# Designing a minibinder for an Asp23/Gls24 family protein

This site asks a binder to cover exposed hydrophobic side chains, satisfy the backbone hydrogen bonds of an open strand edge, and accommodate acidic and basic residues lying side by side. The target is an Asp23/Gls24 family envelope stress response protein from Streptosporangiaceae.

Target sequence: MPAKTPAHEIADRVRQCPDVEGLSGGPFGVVATYLPGETVPGVAIRDDEVEISIVAKAGRPLPEIAGEVREAIKELTGGRAVNIHIGGLK

The binder has 89 residues, forming three helices and a tyrosine-rich tail with a short strand.

Starting sequence: SEEVEAILRALNEIEKGIEEFGPDDPELRRLLREVRELKRRLRRLLKNGSEDYEELKKKYEKLFKQARFYYKRLYYQNPYYYYYNYYNQ

Predicted structure:
Amino acid sequence: MPAKTPAHEIADRVRQCPDVEGLSGGPFGVVATYLPGETVPGVAIRDDEVEISIVAKAGRPLPEIAGEVREAIKELTGGRAVNIHIGGLK
Amino acid sequence: SEEVEAILRALNEIEKGIEEFGPDDPELRRLLREVRELKRRLRRLLKNGSEDYEELKKKYEKLFKQARFYYKRLYYQNPYYYYYNYYNQ
Repeated sequence: MPAKTPAHEIADRVRQCPDVEGLSGGPFGVVATYLPGETVPGVAIRDDEVEISIVAKAGRPLPEIAGEVREAIKELTGGRAVNIHIGGLK
Repeated sequence: SEEVEAILRALNEIEKGIEEFGPDDPELRRLLREVRELKRRLRRLLKNGSEDYEELKKKYEKLFKQARFYYKRLYYQNPYYYYYNYYNQ
């Protein structure tokens, strides 16, 4: 097994954002990376985009939280578009 | 193999989502039947190798795209689900 995959590295960066409560695969688990032996919820790397799904902390404007997540991971996306889903507040 | 089991975990999550959010939706019920059939074929592949993995993987990819389409549709109906797109490079 690799020590760290791109999906794990992206997930680690997103979890470090202060207004991110957590990563979530959403209602159908479709924003997630399913790896042999494990799952990385809330991060999906597609051919042309990276999708992120989070639960955000309440209190700040959601566009600001999304922008901070995008900035935190933009060097890891390989030039792909970044789509950030916020599916809940806590 | 662990690859097939990862696909089964994804299909399990799709199945759960359909059962929770759309058990009466005709399009989602069709998708649910396809997911269940693919799960059966993948389990048979694990058990005796009688199925073609590459064919099943392609079917999985198609079903996953369909599940993603319906997941995105839910965002338009839920005020707590937001979607932000960044076209960078």

All structures and binding outcomes here are computed predictions, with nothing measured. Every substitution is in the binder, and each design is built on and compared with the best so far, called the baseline.

## The helices and the surface they cover

Against the baseline, glutamate 13 to phenylalanine with isoleucine 18 to methionine is predicted to bind worse. In the binder's first helix, Glu13 only grazes target Phe28, Gly29 and Tyr34, while Ile18 rests against target Phe28. The variant has no reliable modelled placement, so contacts cannot say which change hurts.

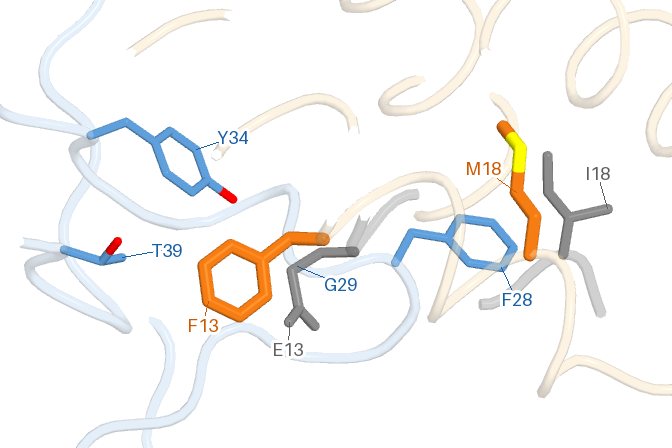
Glutamate 13 to phenylalanine and isoleucine 18 to methionine, with old side chains gray, new ones orange, and target Phe28, Gly29 and Tyr34 blue. Each close-up shows one of several predicted models, with close polar atoms joined by dashes; the text follows the consensus of the predictions, so the two can differ.

In our computational screen, alanine 6 to leucine with arginine 68 to asparagine is predicted to weaken binding greatly. Binder Ala6 sits against target Tyr34 and Leu35, and binder Arg68, in the third helix, forms salt bridges with target Glu49 and Glu51. The new arrangement is uncertain, but a short, neutral asparagine cannot keep those bridges, and leucine may crowd alanine's space.

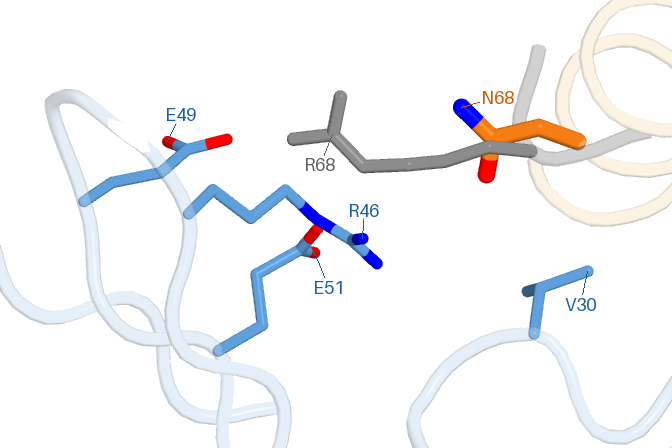
Arginine 68 to asparagine, near target Arg46, Glu49 and Glu51.

With phenylalanine 64 to lysine, tyrosine 71 to arginine and tyrosine 80 to lysine, predicted affinity is about maintained, and the baseline stays. Binder position 64 loses its contact with target Val30, and position 80 had little contact to lose. The new Arg71 keeps tyrosine's packing against target Pro27, Phe28 and Val30, drops Val31 and adds a salt bridge to Glu51. Gains and losses may cancel.

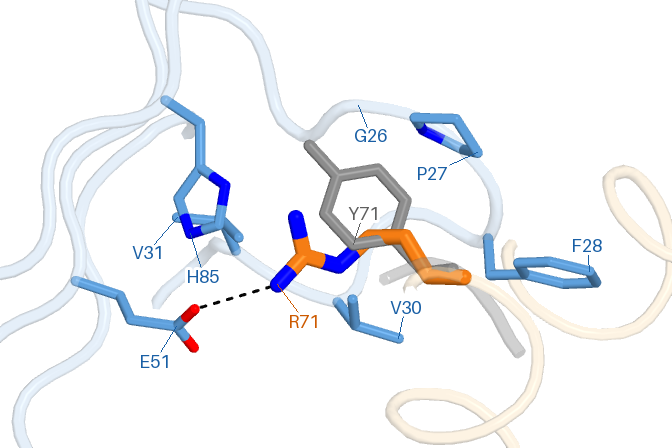
Tyrosine 71 to arginine, near target Pro27, Phe28, Val30 and Glu51.

Glutamate 13 to leucine with tyrosine 75 to serine is computed to be far worse than the baseline. Both original residues make only glancing contact, with binder Tyr75 brushing target His85. The variant cannot be placed confidently, and those light contacts do not explain so large a loss.

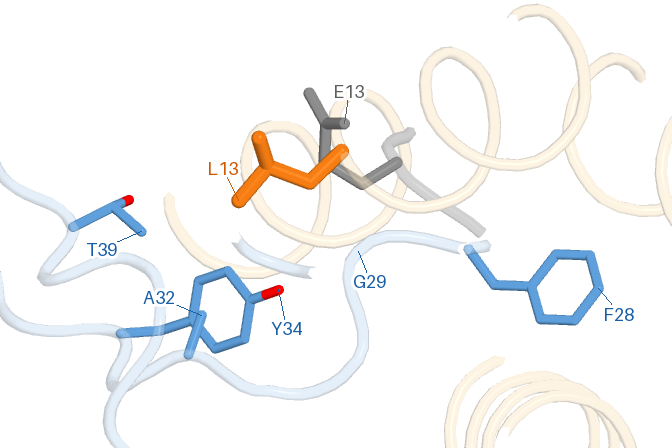
Glutamate 13 to leucine, near target Phe28, Gly29 and Tyr34.

Glutamate 2 to glutamine, glutamate 3 to aspartate and glutamate 13 to arginine are together predicted to leave binding about unchanged. Binder Gln2 still lies against target Pro36, which binder Asp3 only skims. The new Arg13 hydrogen-bonds to the backbone of target Gly26 and contacts Gly29. A long polar side chain evidently fits here, but the set brings no net gain and is not kept.

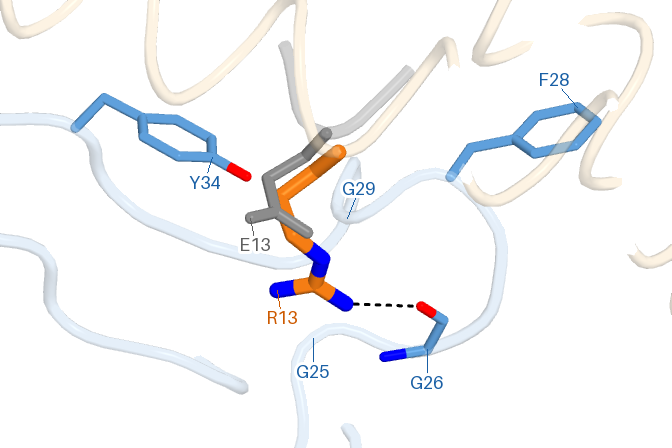
Glutamate 13 to arginine, near target Gly26, Gly29 and Tyr34.

## The strand edge and the phenylalanine loop

With phenylalanine 64 to isoleucine, tyrosine 81 to phenylalanine and tyrosine 84 to glutamate, predicted affinity decreases. Binder Phe64 touches target Val30, and binder Tyr81 touches target Gly87. In the binder's strand, Tyr84 pairs its backbone with target Ile84 and covers Leu62, Pro63, Ala66 and Ile86. A charge on that nonpolar patch is a plausible cost, though no dependable structure emerges to support this.

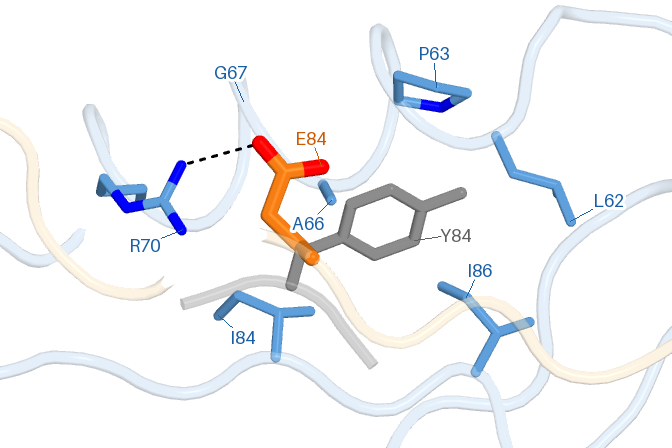
Tyrosine 84 to glutamate, near target Leu62, Pro63, Ala66 and Ile86.

Relative to the baseline, glutamate 2 to lysine, glycine 17 to alanine and tyrosine 75 to phenylalanine give worse predicted binding. Binder Glu2 contacts target Pro36, while the other two positions lightly touch target Phe28 and His85, respectively. The variant's position on the target is unresolved, and the cause is unclear.

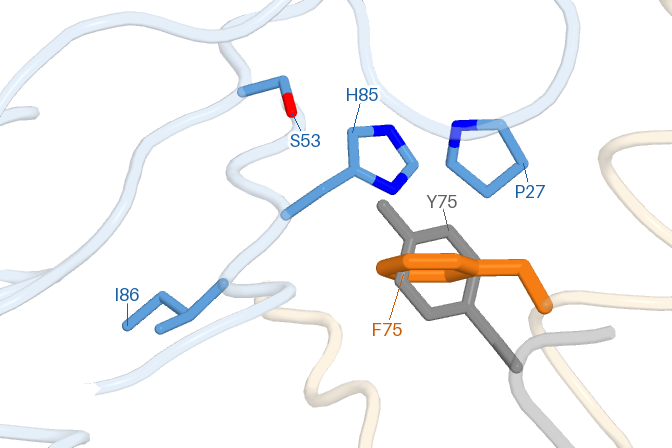
Tyrosine 75 to phenylalanine, near target Pro27, Ser53 and His85.

In the screen, glycine 17 to threonine, phenylalanine 21 to leucine and phenylalanine 64 to leucine are predicted to weaken binding. Binder Phe21 covers Pro27 and Phe28 in a target loop, and binder Phe64 covers target Val30. Leucines offer less flat surface, and a branched threonine may crowd the helix beside that loop. Both ideas are guesses, since the variant does not dock convincingly.

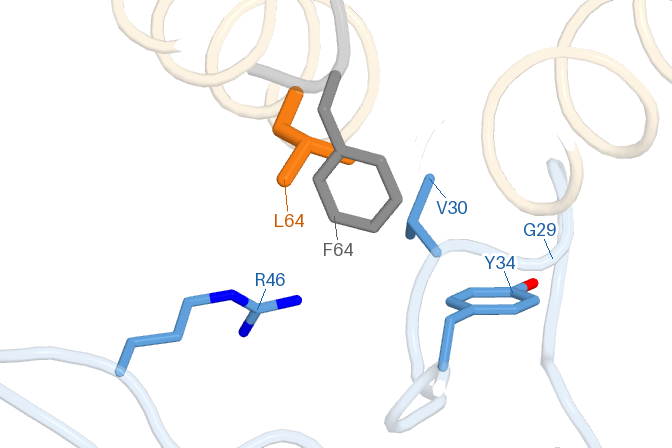
Phenylalanine 64 to leucine, near target Val30, Tyr34 and Arg46.

With phenylalanine 21 to tyrosine, lysine 59 to glutamate and tyrosine 76 to arginine, predicted affinity increases, and all three enter the baseline. Binder Tyr21 keeps a ring against target Pro27 but loses Phe28. Binder positions 59 and 76 have no lasting target contact before or after. The contacts do not explain the gain, which might come from effects within the binder.

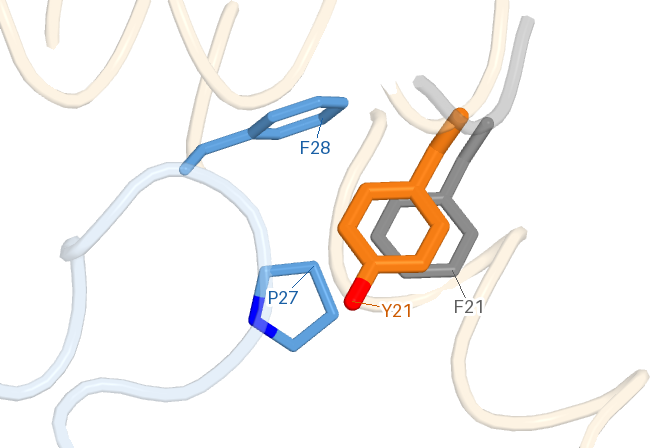
Phenylalanine 21 to tyrosine, near target Pro27 and Phe28.

## Helical packing and the tail

Leucine 28 to glutamine, lysine 58 to arginine and tyrosine 86 to aspartate are together computed to be far worse than the new baseline. Binder Leu28, in the second helix, lies against target Phe28, while binder Lys58 makes no steady contact. In the tail, Tyr86 leans on target Arg70 and Ile84 and hydrogen-bonds to the backbones of Gly67 and Val82. Two packing residues become more polar at once, and without a trustworthy complex neither can be singled out.

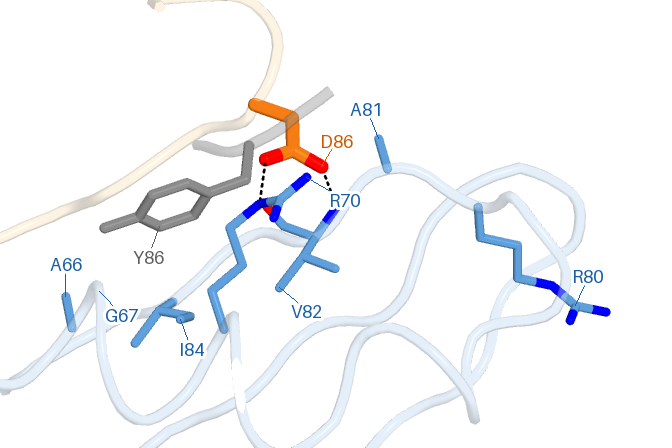
Tyrosine 86 to aspartate, near target Gly67, Arg70, Val82 and Ile84.

Alanine 10 to leucine, glutamate 13 to serine and arginine 68 to proline are predicted to weaken binding sharply. Binder Ala10 and Glu13 contact target Tyr34 and Gly29, respectively. The variant finds no clear placement, but proline cannot replace arginine's bridges to target Glu49 and Glu51 and probably distorts the third helix. Leucine may also be too large for position 10.

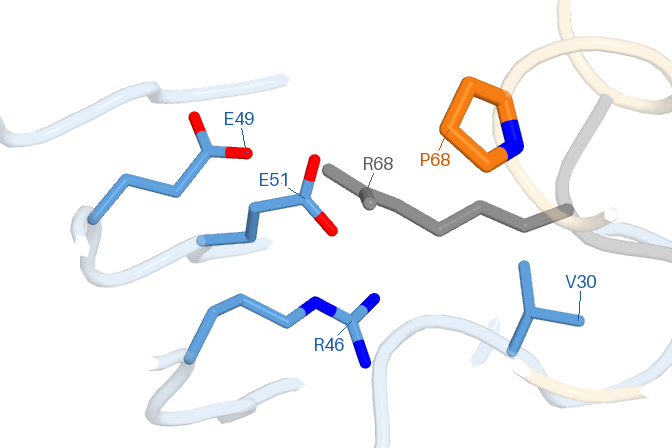
Arginine 68 to proline, laid onto the earlier design's pose, near target Arg46, Glu49 and Glu51.

With isoleucine 18 to valine, leucine 28 to glutamine and tyrosine 80 to aspartate, predicted affinity falls steeply. Binder Tyr80 only brushes target Ile86, Gly87 and Gly88, and the new contacts cannot be read reliably. Glutamine at binder position 28 now appears in two large losses, suggesting that leucine matters for covering target Phe28 or for holding the helices together.

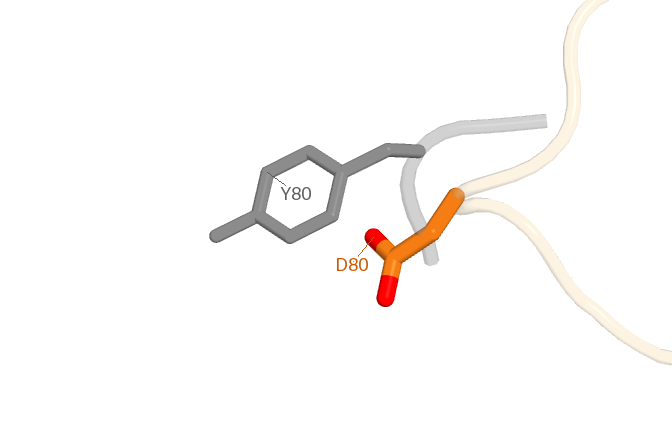
Tyrosine 80 to aspartate, with no target residue close enough to draw.

Against the baseline, alanine 10 to serine with phenylalanine 64 to methionine is predicted to be roughly equivalent, and neither is kept. Binder Ser10 still meets target Tyr34, and binder Met64 still meets target Val30. Staying small at one position and hydrophobic at the other appears to preserve the fit.

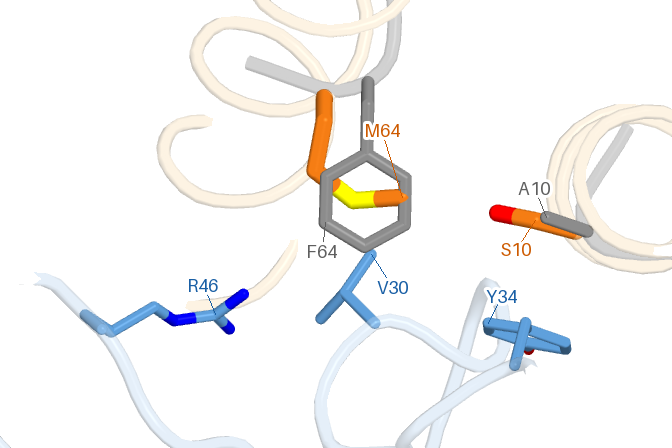
Phenylalanine 64 to methionine and alanine 10 to serine, near target Val30, Tyr34 and Arg46.

## Around the target's charged side chains

In our screen, tyrosine 71 to glutamate with tyrosine 86 to aspartate is predicted to strengthen binding greatly, and both join the baseline. Binder Glu71 gives up target Val31 and His85 but still lies along Pro27, Phe28 and Val30, and it adds a hydrogen bond to the Phe28 backbone. Binder Asp86 keeps the backbone pairing with target Val82, trades the Gly67 and Ile84 contacts for packing on Ala81 and Val82, and forms a salt bridge with Arg70.

Nearby, binder Tyr84 shifts from target Leu62 and Pro63 toward Arg70, while binder Tyr82 picks up packing on target Pro63 and Ile86. Each acid seems to find a suitable polar partner, though their contributions cannot be separated. Asp86 also appeared in an earlier large loss, so a losing combination does not condemn each of its members.

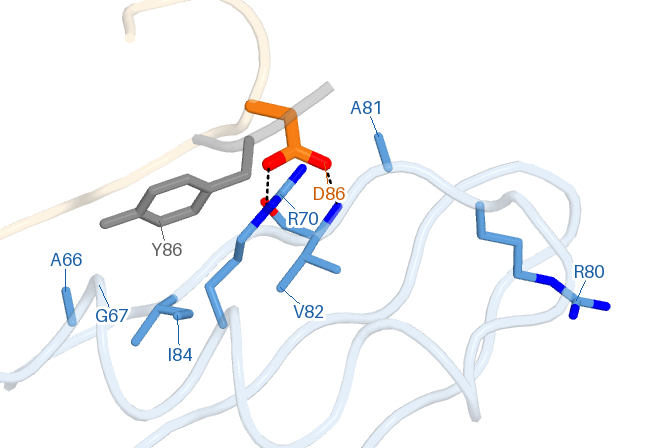
Tyrosine 86 to aspartate, near target Arg70, Ala81 and Val82.

With lysine 58 to arginine and tyrosine 80 to aspartate, predicted affinity holds about steady, and the baseline stands. Binder position 58 remains out of steady contact, and position 80 grazes target Leu62 and Ile86 either way. Each substitution earlier accompanied leucine 28 to glutamine, so their tolerance here adds to the suspicion on that glutamine.

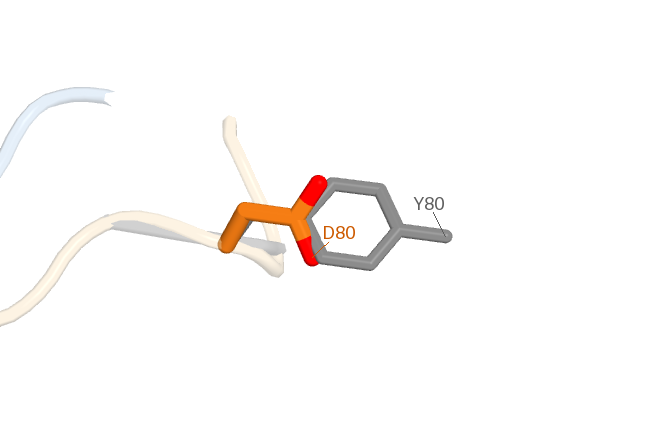
Tyrosine 80 to aspartate, with no target residue near enough to be shown.

Phenylalanine 64 to isoleucine with arginine 68 to leucine is computed to be worse than the baseline. Binder Ile64 scarcely reaches target Val30 and Arg46, which phenylalanine covered. Binder Leu68 keeps target Val30 and removes a positive charge from beside Arg46, but loses the bridges to Glu49 and Glu51. The lost packing and salt bridges apparently outweigh any relief from repulsion.

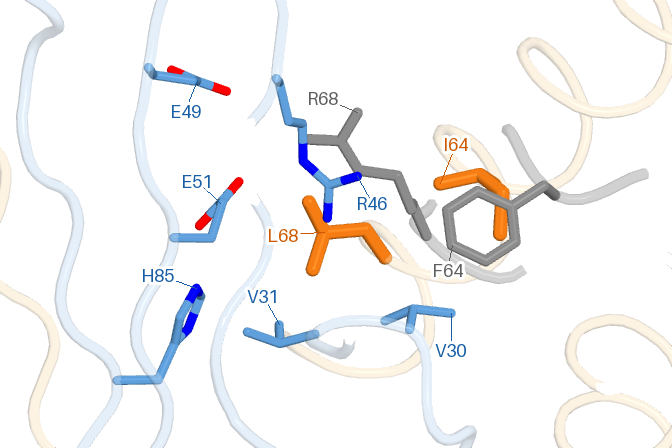
Arginine 68 to leucine and phenylalanine 64 to isoleucine, near target Val30, Arg46, Glu49 and Glu51.

Alanine 6 to aspartate with aspartate 86 to tyrosine is predicted to weaken binding. Binder Asp6 leaves target Tyr34 for Pro36 and a hydrogen bond to the Gly37 backbone. The restored Tyr86 packs against target Ala66, Arg70 and Ile84 but cannot form the salt bridge. This fits a preference for an acid beside target Arg70, although the change at binder position 6 may share the blame.

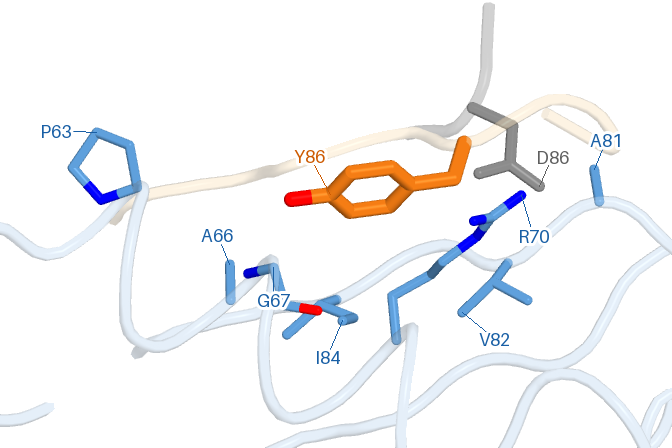
Aspartate 86 to tyrosine, near target Ala66, Arg70 and Ile84.

With glutamate 2 to isoleucine, glutamate 13 to alanine and glutamate 71 to lysine, predicted affinity decreases. Binder Ile2 retains target Pro36, while binder Ala13 largely loses target Tyr34. The new Lys71 keeps the loop packing and gains a salt bridge to target Glu51, but loses the hydrogen bond to the Phe28 backbone. As with arginine here earlier, bridging to that glutamate comes with no overall improvement.

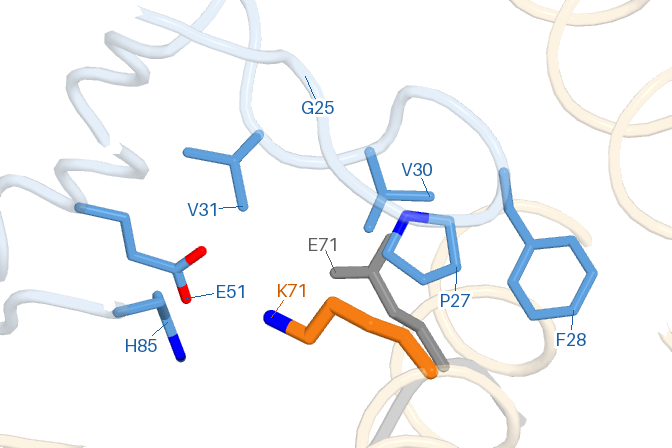
Glutamate 71 to lysine, near target Pro27, Phe28, Val30 and Glu51.

## The whole interface

The best design carries phenylalanine 21 to tyrosine, lysine 59 to glutamate, tyrosine 71 to glutamate, tyrosine 76 to arginine and tyrosine 86 to aspartate. It is predicted to bind far better than the start, with a confidently modelled interface.

Final sequence: SEEVEAILRALNEIEKGIEEYGPDDPELRRLLREVRELKRRLRRLLKNGSEDYEELKKEYEKLFKQARFYEKRLYRQNPYYYYYNDYNQ

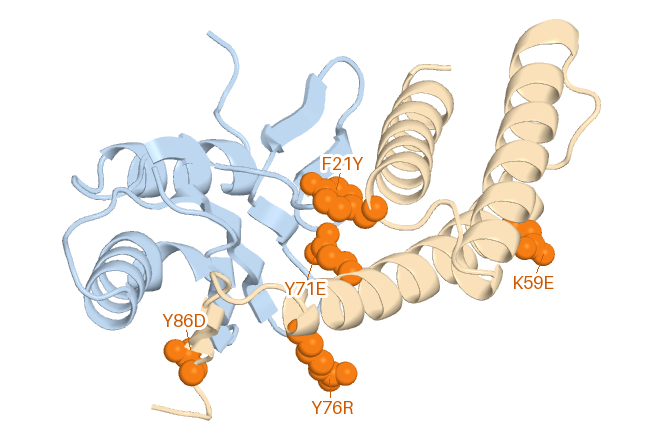
The whole final complex, with the target pale blue, the binder pale orange and side chains that differ from the start as orange spheres.

The predictions favor a binder that holds both the target's strand edge and its phenylalanine loop, though no substitution is tested alone. Along the edge, binder Tyr82, Tyr84 and Asp86 pair with the backbones of target Ile86, Ile84 and Val82. The favored pattern is aromatic rings at binder positions 82 and 84 to cover the adjoining helix, and an acid at 86 facing target Arg70.

In the binder's helices, the predictions favor glutamate at 71 for the loop backbone, arginine at 68 for target Glu49 and Glu51, leucine at 28 for target Phe28, and a ring at 21 for target Pro27. Small residues at binder positions 6 and 10 suit target Tyr34, alongside the hydrogen bonds of binder Arg9, which is never varied. Binder positions 58 and 80 are tolerant, and 64 accepts methionine. The changes to avoid, on this evidence, are removing the binder's Arg68, making position 28 polar and, less certainly, charging position 84 or placing bulky hydrophobic residues at 6, 10 or 13.